Side-chain substitutions in a minibinder against a putative Se/S carrier protein

The target is the putative Se/S carrier protein-like domain-containing protein from Tissierellia, possibly a single domain of it.

Target sequence: MIKEEFCVAVFNSTNHAIQGERILKDRNIKIKVIPTPREITASCGLSIRFDKNFLEEVLSCIQSTSLNIKGIYEIMRENGKRIVSKVY

Starting binder sequence: MSEEEYILQVIRIFIERVNLKERLKGKKLSVEEIINEFYDFVDDEEDDEEFWILLKERFKEFLKQEEQ

Predicted starting complex, target first:
């Protein structure tokens, strides 16, 4: 019932996260700014959640814009168990 | 990081974000808007419902102190 598959972009600073939010919104990527999940170590406590179907488009933005991302993680939940995988 | 450290980090980063939004827009958010923004910020369909309830309670306590 509940979909638990999504990606989280993490950043080195609050300014990078805010710039990332703007860039991804301008590209019409559906995003949500969230606190960085406890399971992920990052320099900045702001992260961006997006559907994993946008992963390739987000990766393309890294090469073509000023998007500055420390890393991207995929978060999946299977039978109540949370699985976190680094994908970038 | 301990749970208490994480809670404080979440509140701090949220306030930083609100301050930046207010500066960019040139408008203050009302207390009701701030509370709704925080709930949306932390309401991420997590299984740990007890933790998110605690976090929301800690934020309300933080706001009461600021109203003095």
């Amino acid at each position: 019932m509940i979909k638990e598959e999504f990606c989280v972009a993490v950043f080195n600073s609050t300014n990078h996260a805010i710039q990332g939010e703007r860039i991804l919104k301008d590209r019409n990527i559906k995003i949500k700014v969230i606190p960085t999940p406890r399971e992920i170590t990052a320099s900045c406590g702001l992260s961006i959640r997006f559907d994993k179907n946008f992963l390739e488009e987000v990766l393309s933005c890294i090469q073509s814009t000023s998007l500055n991302i420390k890393g991207i993680y995929e978060i999946m939940r299977e039978n109540g168990k949370r699985i976190v995988s680094k994908v970038y | 990081m301990s749970e208490e450290e994480y809670i404080l980090q979440v509140i701090r980063i949220f306030i930083e974000r609100v301050n930046l939004k207010e500066r960019l827009k040139g408008k203050k958010l009302s207390v009701e808007e701030i509370i709704n923004e925080f709930y949306d910020f932390v309401d991420d369909e997590e299984d740990d419902e007890e933790f998110w309830i605690l976090l929301k309670e800690r934020f309300k306590e933080f706001l009461k102190q600021e109203e003095q």

Every structure and binding effect described here was predicted by computer, and none was measured.

The first design changed the binder's glutamate 3 to phenylalanine and phenylalanine 41 to tryptophan, and it was predicted to bind far worse than the starting sequence. Glu3 had only grazed the target's Arg38, but Phe41, in helix 2, had rested against the target's Val33, Ile34, Pro35 and Leu46. The variant could not be placed reliably. Tryptophan may have been too bulky for that hydrophobic patch, though either substitution could have been responsible.

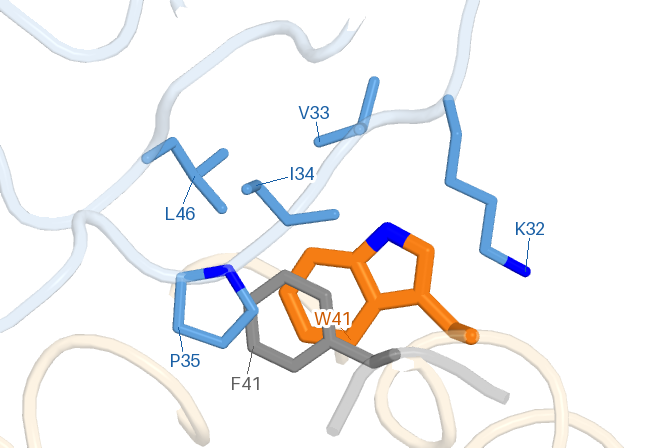
Phenylalanine 41 to tryptophan, with the old side chain in gray, the new one in orange, and target residues Lys32, Val33, Ile34, Pro35 and Leu46 in blue. Here and below, any dashes link polar atoms that lie close in one sampled model; a bond that most other predictions lack is treated as absent in the text.

Phenylalanine 41 to glutamine, with glutamate 45 to tryptophan, was computed to be strongly unfavorable, again without a dependable binding mode. Removing the binder's Glu45 took a negative charge away from the target's Glu4, but any relief was probably outweighed by the added bulk or by offering a polar amide to the hydrophobic patch.

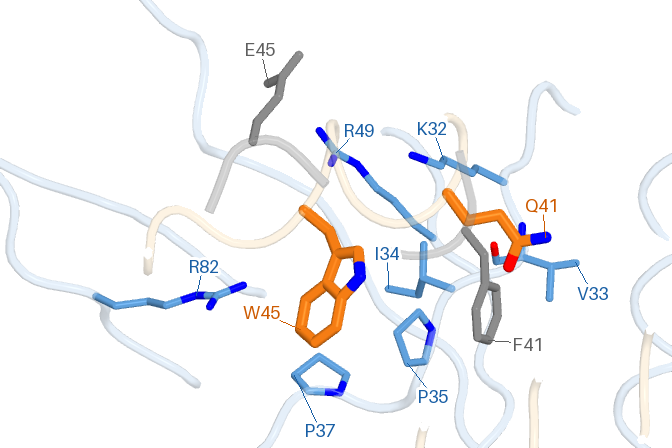
Phenylalanine 41 to glutamine and glutamate 45 to tryptophan, overlaid on the earlier pose near target Val33, Ile34, Pro35 and Arg49.

For glutamate 46 to arginine plus phenylalanine 51 to glutamate, the predicted effect was negative. The binder's Glu46, in the loop after helix 2, had formed a salt bridge with the target's Arg82, and arginine turned this into a meeting of like charges. In helix 3, Glu51 made a salt bridge with the target's Arg38, where the ring had lain. The repulsion, the lost ring or both apparently cost more than that bridge returned.

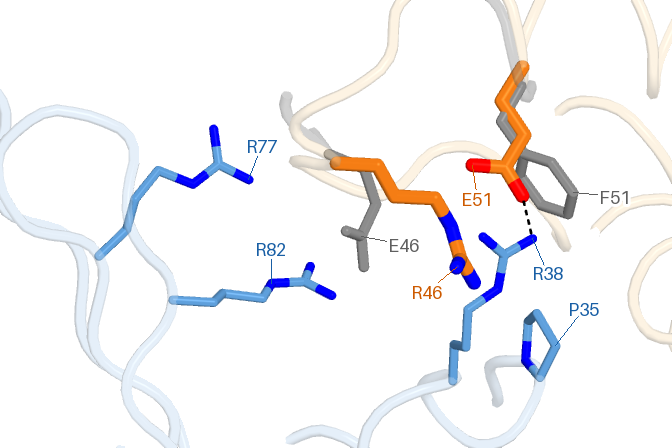
Glutamate 46 to arginine and phenylalanine 51 to glutamate, with target Pro35, Arg38, Arg77 and Arg82.

A design with valine 10 to tryptophan and phenylalanine 51 to tyrosine was predicted to bind much worse, and its position on the target was uncertain. Val10, in helix 1, had sat against the target's Pro35. Tyrosine adds only a hydroxyl, so crowding by tryptophan seemed the likelier cause.

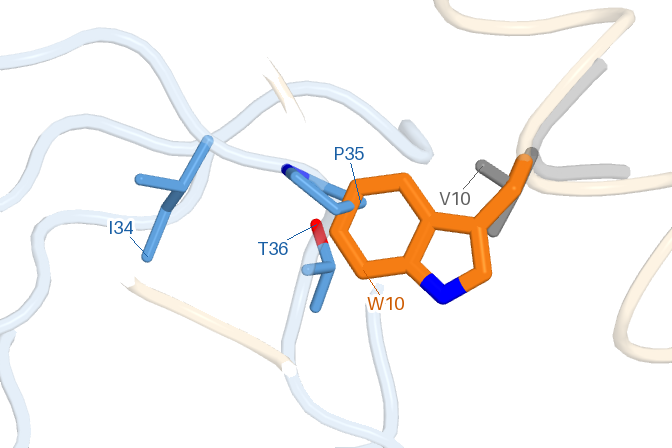
Valine 10 to tryptophan, superimposed on the earlier pose beside target Ile34, Pro35 and Thr36.

Valine 10 to alanine with phenylalanine 51 to leucine also had a large negative predicted effect and gave no credible complex. Alanine may have left a gap over the target's Pro35, which would suggest that position 10 needed something about valine's size. However, both designs also altered the binder's ring next to the target's Arg38.

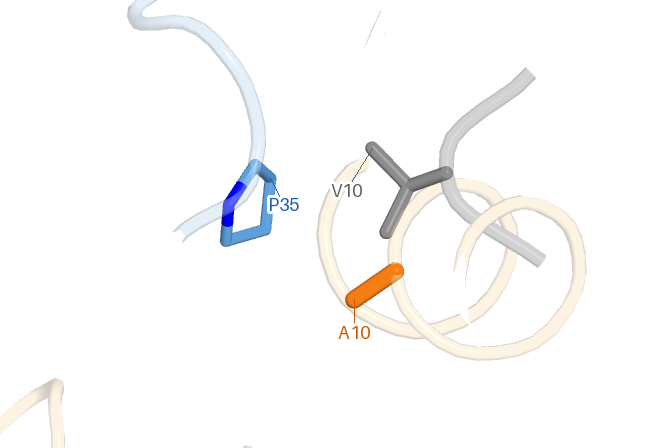
Valine 10 to alanine, beside target Pro35.

Aspartate 40 to glutamate and glutamate 45 to glycine were together computed to be roughly neutral, so the starting sequence remained the working design. The binder's residue 40 kept its hydrogen bond to the target's Lys32, which used the backbone and needed no particular side chain. Gly45 escaped the repulsion from the target's Glu4 but made no lasting contact, and the binder's Asp47 stopped lying against the target's Arg77. Those changes may have cancelled out.

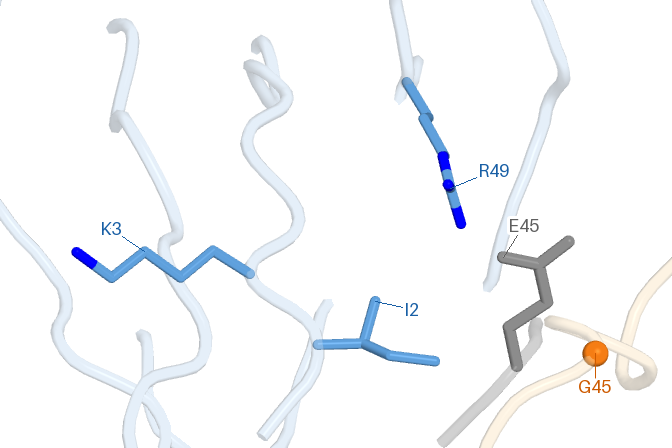
Glutamate 45 to glycine, with target Ile2, Lys3 and Arg49.

Changing phenylalanine 41 to isoleucine and aspartate 43 to tyrosine was computed to be very unfavorable, with no trustworthy placement. The binder's Asp43 had made a backbone hydrogen bond to the target's Lys32. Isoleucine kept position 41 hydrophobic, but its branched shape may have been a poor substitute for a flat ring, and the large tyrosine could also have interfered.

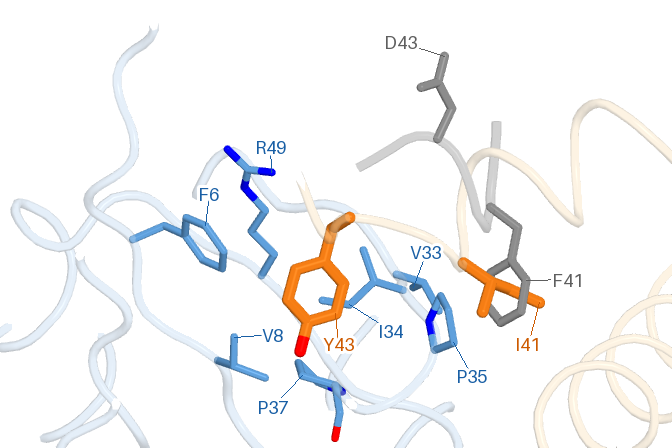
Phenylalanine 41 to isoleucine and aspartate 43 to tyrosine, laid over the earlier pose near target Phe6, Val33, Ile34, Pro35 and Arg49.

With glutamate 45 to alanine and aspartate 47 to proline, the binder was predicted to bind better, and this became the working design. Where Glu45 had sat near the like charge of the target's Glu4, Ala45 nestled against the target's Ile34 and Pro35 and made a backbone hydrogen bond to Arg82. Pro47 gave up aspartate's salt bridge with the target's Arg77 and only brushed Arg77 and Arg82.

Neighboring contacts shifted too. The binder's Asp44 now leaned on the target's Lys32, and its Glu46 gained contact with the target's Phe6 and a salt bridge to Arg49. Hydrogen bonds from the binder's Glu16 to the target's Thr14, and from Asp40 to Lys32, disappeared. A methyl group probably let the end of helix 2 settle closer while proline stiffened the loop, but neither substitution was tested alone.

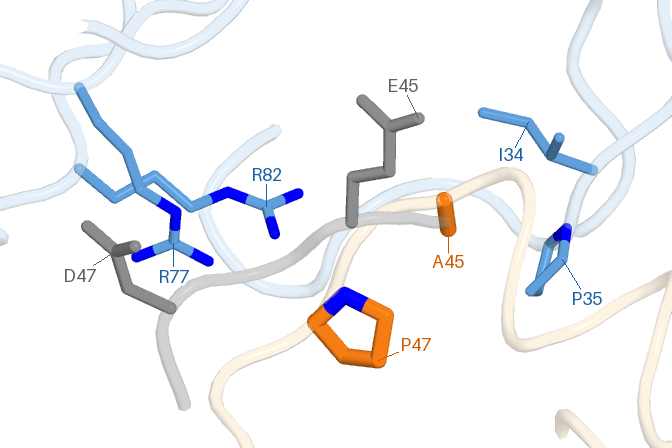
Glutamate 45 to alanine and aspartate 47 to proline, with the old binder laid onto the new pose by target Ile34, Pro35, Arg77 and Arg82.

Phenylalanine 41 to aspartate and alanine 45 to leucine had a strongly negative predicted effect relative to the new working design, and no clear binding mode emerged. Both positions had touched the target's Ile34 and Pro35. Burying a carboxylate there would be costly, and leucine may have needed more room than alanine's site offered.

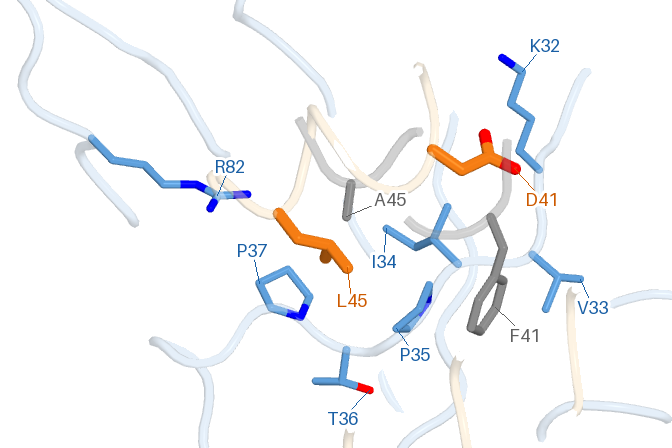
Phenylalanine 41 to aspartate and alanine 45 to leucine, with target Val33, Ile34, Pro35 and Arg82.

The design pairing phenylalanine 41 to tryptophan with alanine 45 to glycine was predicted to bind far worse and could not be positioned with confidence. Glycine removed the methyl that had met the target's Ile34 and Pro35, but it had been tolerated in an earlier background. Tryptophan had now accompanied a large loss twice, making it the stronger suspect.

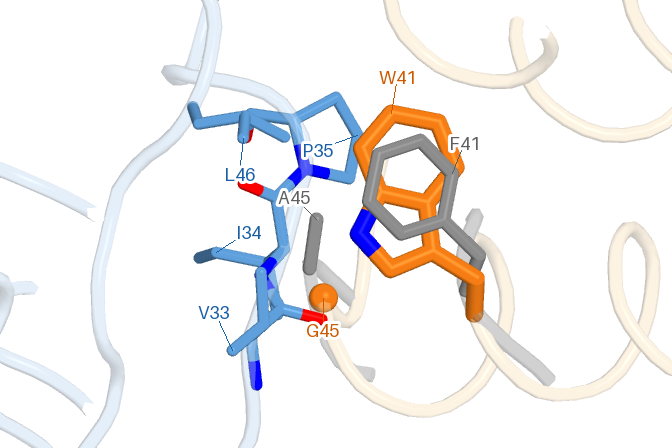
Phenylalanine 41 to tryptophan and alanine 45 to glycine, overlaid on the earlier pose with target Val33, Ile34, Pro35 and Leu46.

Glutamate 3 to leucine, combined with alanine 45 to aspartate, was computed to be highly unfavorable and left the complex ill defined. The binder's Glu3 had been only marginally in touch with the target's Arg38. Aspartate put a charge where alanine had met nonpolar residues, which seemed the more plausible problem, although the starting design had accommodated the longer glutamate there.

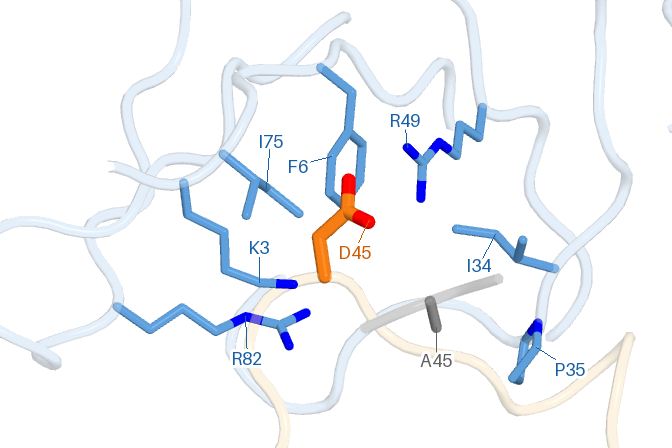
Alanine 45 to aspartate, superimposed on the earlier pose among target Phe6, Ile34, Pro35, Arg49 and Arg82.

The predicted effect of arginine 17 to aspartate with phenylalanine 41 to leucine was large and negative, with no reliable placement. Arg17, in helix 1, had formed a salt bridge with the target's Glu21 and lain against Val33. Aspartate would be expected to repel Glu21, while leucine would cover less of the hydrophobic patch than the ring had.

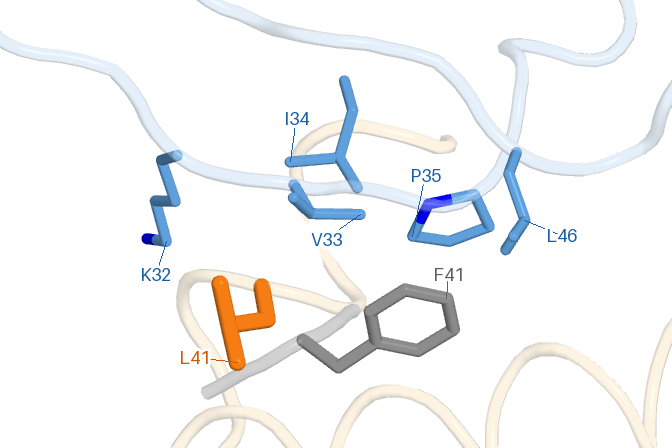
Phenylalanine 41 to leucine, with target Lys32, Val33, Ile34, Pro35 and Leu46.

Arginine 17 to valine and alanine 45 to isoleucine gave a design predicted to bind much worse, though it still docked. Val17 touched the target's Leu46 but lost the contacts with Glu21 and Val33. Ile45 kept the target's Pro35 and the backbone bond to Arg82, yet no longer reached Ile34. The binder's Asp40 gained a salt bridge and hydrogen bond to the target's Lys32, and Asp44 met Ile34, but the binder's Glu46 lost the target's Phe6 and its bridge to Arg49. Isoleucine may have displaced the loop, compounding the loss of arginine.

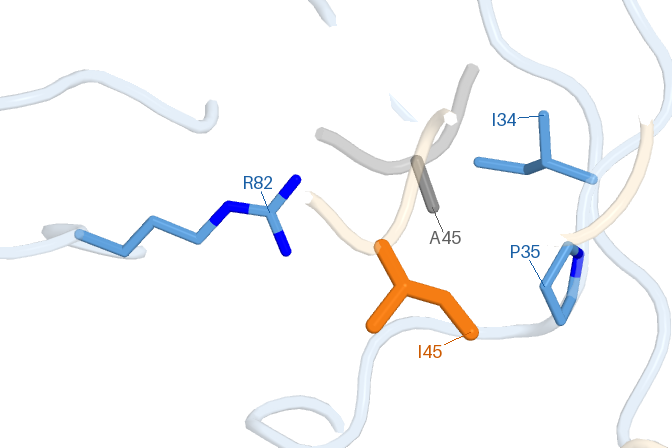
Alanine 45 to isoleucine, with target Ile34, Pro35 and Arg82.

Leucine 24 to glutamate together with glutamate 46 to aspartate was computed to be favorable, and both were carried into the working design. The binder's position 24 had no persistent target contact before or after. Asp46 kept glutamate's contact with the target's Phe6 and its backbone hydrogen bonds to Arg77 and Arg82, but its salt bridge went to Arg77 instead of Arg49. The binder's Pro47 also gained a backbone hydrogen bond to the target's Arg77. The shorter acid may have seated the loop better despite lying near the target's Glu4, although an indirect contribution from Glu24 could not be excluded.

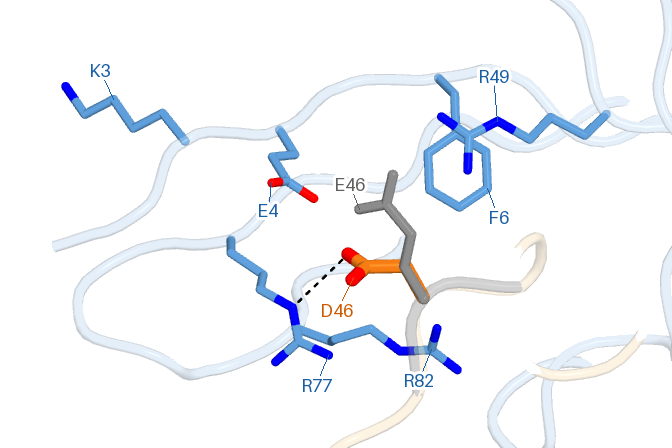
Glutamate 46 to aspartate, with target Glu4, Phe6, Arg49, Arg77 and Arg82.

Glutamine 9 to glutamate plus alanine 45 to arginine was predicted to bind far worse than that working design, and no convincing complex formed. Gln9, in helix 1, had made only glancing contact with the target's Gly45. Arginine probably fitted poorly in alanine's place, bringing bulk to the target's Ile34 and Pro35 and positive charge near Arg82.

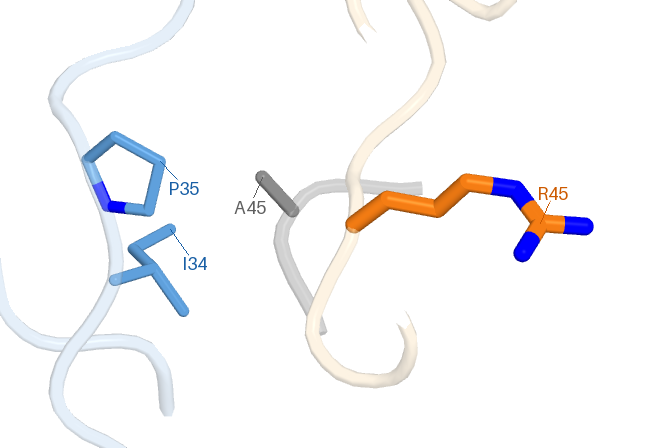
Alanine 45 to arginine, laid over the earlier pose beside target Ile34 and Pro35.

For isoleucine 13 to phenylalanine and proline 47 to glycine, the predicted effect was negative. Phe13, in helix 1, kept isoleucine's contact with the target's Leu46 and added Thr14. Gly47 lost proline's backbone hydrogen bond to the target's Arg77 and only skimmed Arg77 and Arg82. The binder's Val10 and Phe51 gained contacts with the target's Gly45 and Arg38, respectively, but Tyr6 left the target's Pro37 and Arg17 came near the like charge of the target's Lys25. A looser loop or a nudged helix could each have explained the decline.

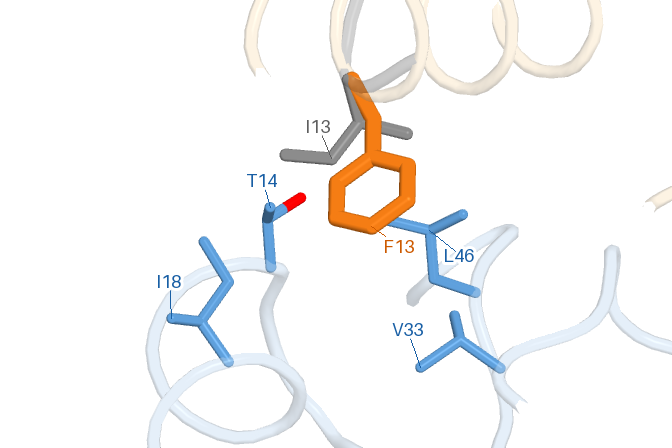
Isoleucine 13 to phenylalanine, with the old binder laid onto the new pose near target Thr14, Ile18, Val33 and Leu46.

The best design overall therefore carried leucine 24 to glutamate, glutamate 45 to alanine, glutamate 46 to aspartate and aspartate 47 to proline. It was predicted to bind far better than the start, with a confidently modelled interface.

Final binder sequence: MSEEEYILQVIRIFIERVNLKEREKGKKLSVEEIINEFYDFVDDADPDEEFWILLKERFKEFLKQEEQ

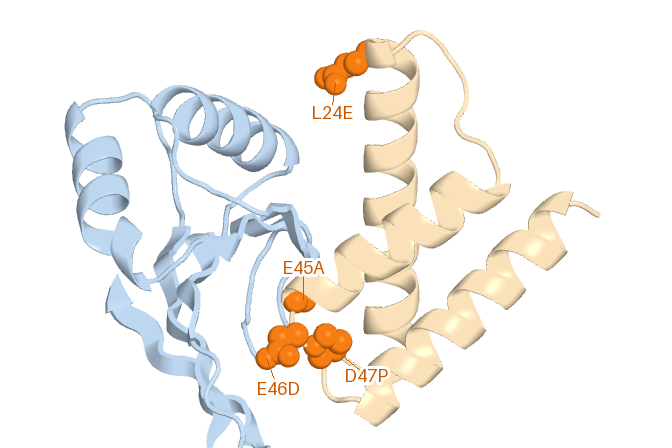
The whole final complex, with the target in pale blue, the binder in pale orange and the side chains that differ from the start as orange spheres.

The predictions favored a closely fitted hydrophobic core over the target's Val33, Ile34, Pro35 and Leu46, supplied by the binder's Phe41, Val10, Ile13 and Ala45. Every design that replaced Phe41 or Val10 was predicted to be far worse, though substitutions always came in pairs. At position 45, alanine fared best, and larger or charged replacements for it appeared only in much poorer designs.

Around that core, the predictions favored the binder's Arg17 facing the target's Glu21, Tyr6 hydrogen bonding to the backbone of the target's Thr36, and Glu3 pairing with the target's Arg38. They also favored an acidic, probably stiffened binder loop of Asp46, Pro47 and Asp48, which offered salt bridges to the target's Arg77 and backbone hydrogen bonds to Arg77 and Arg82. They argued against putting charge or extra bulk into the core, removing the positive charge opposite Glu21, or pointing an arginine at the target's arginine cluster.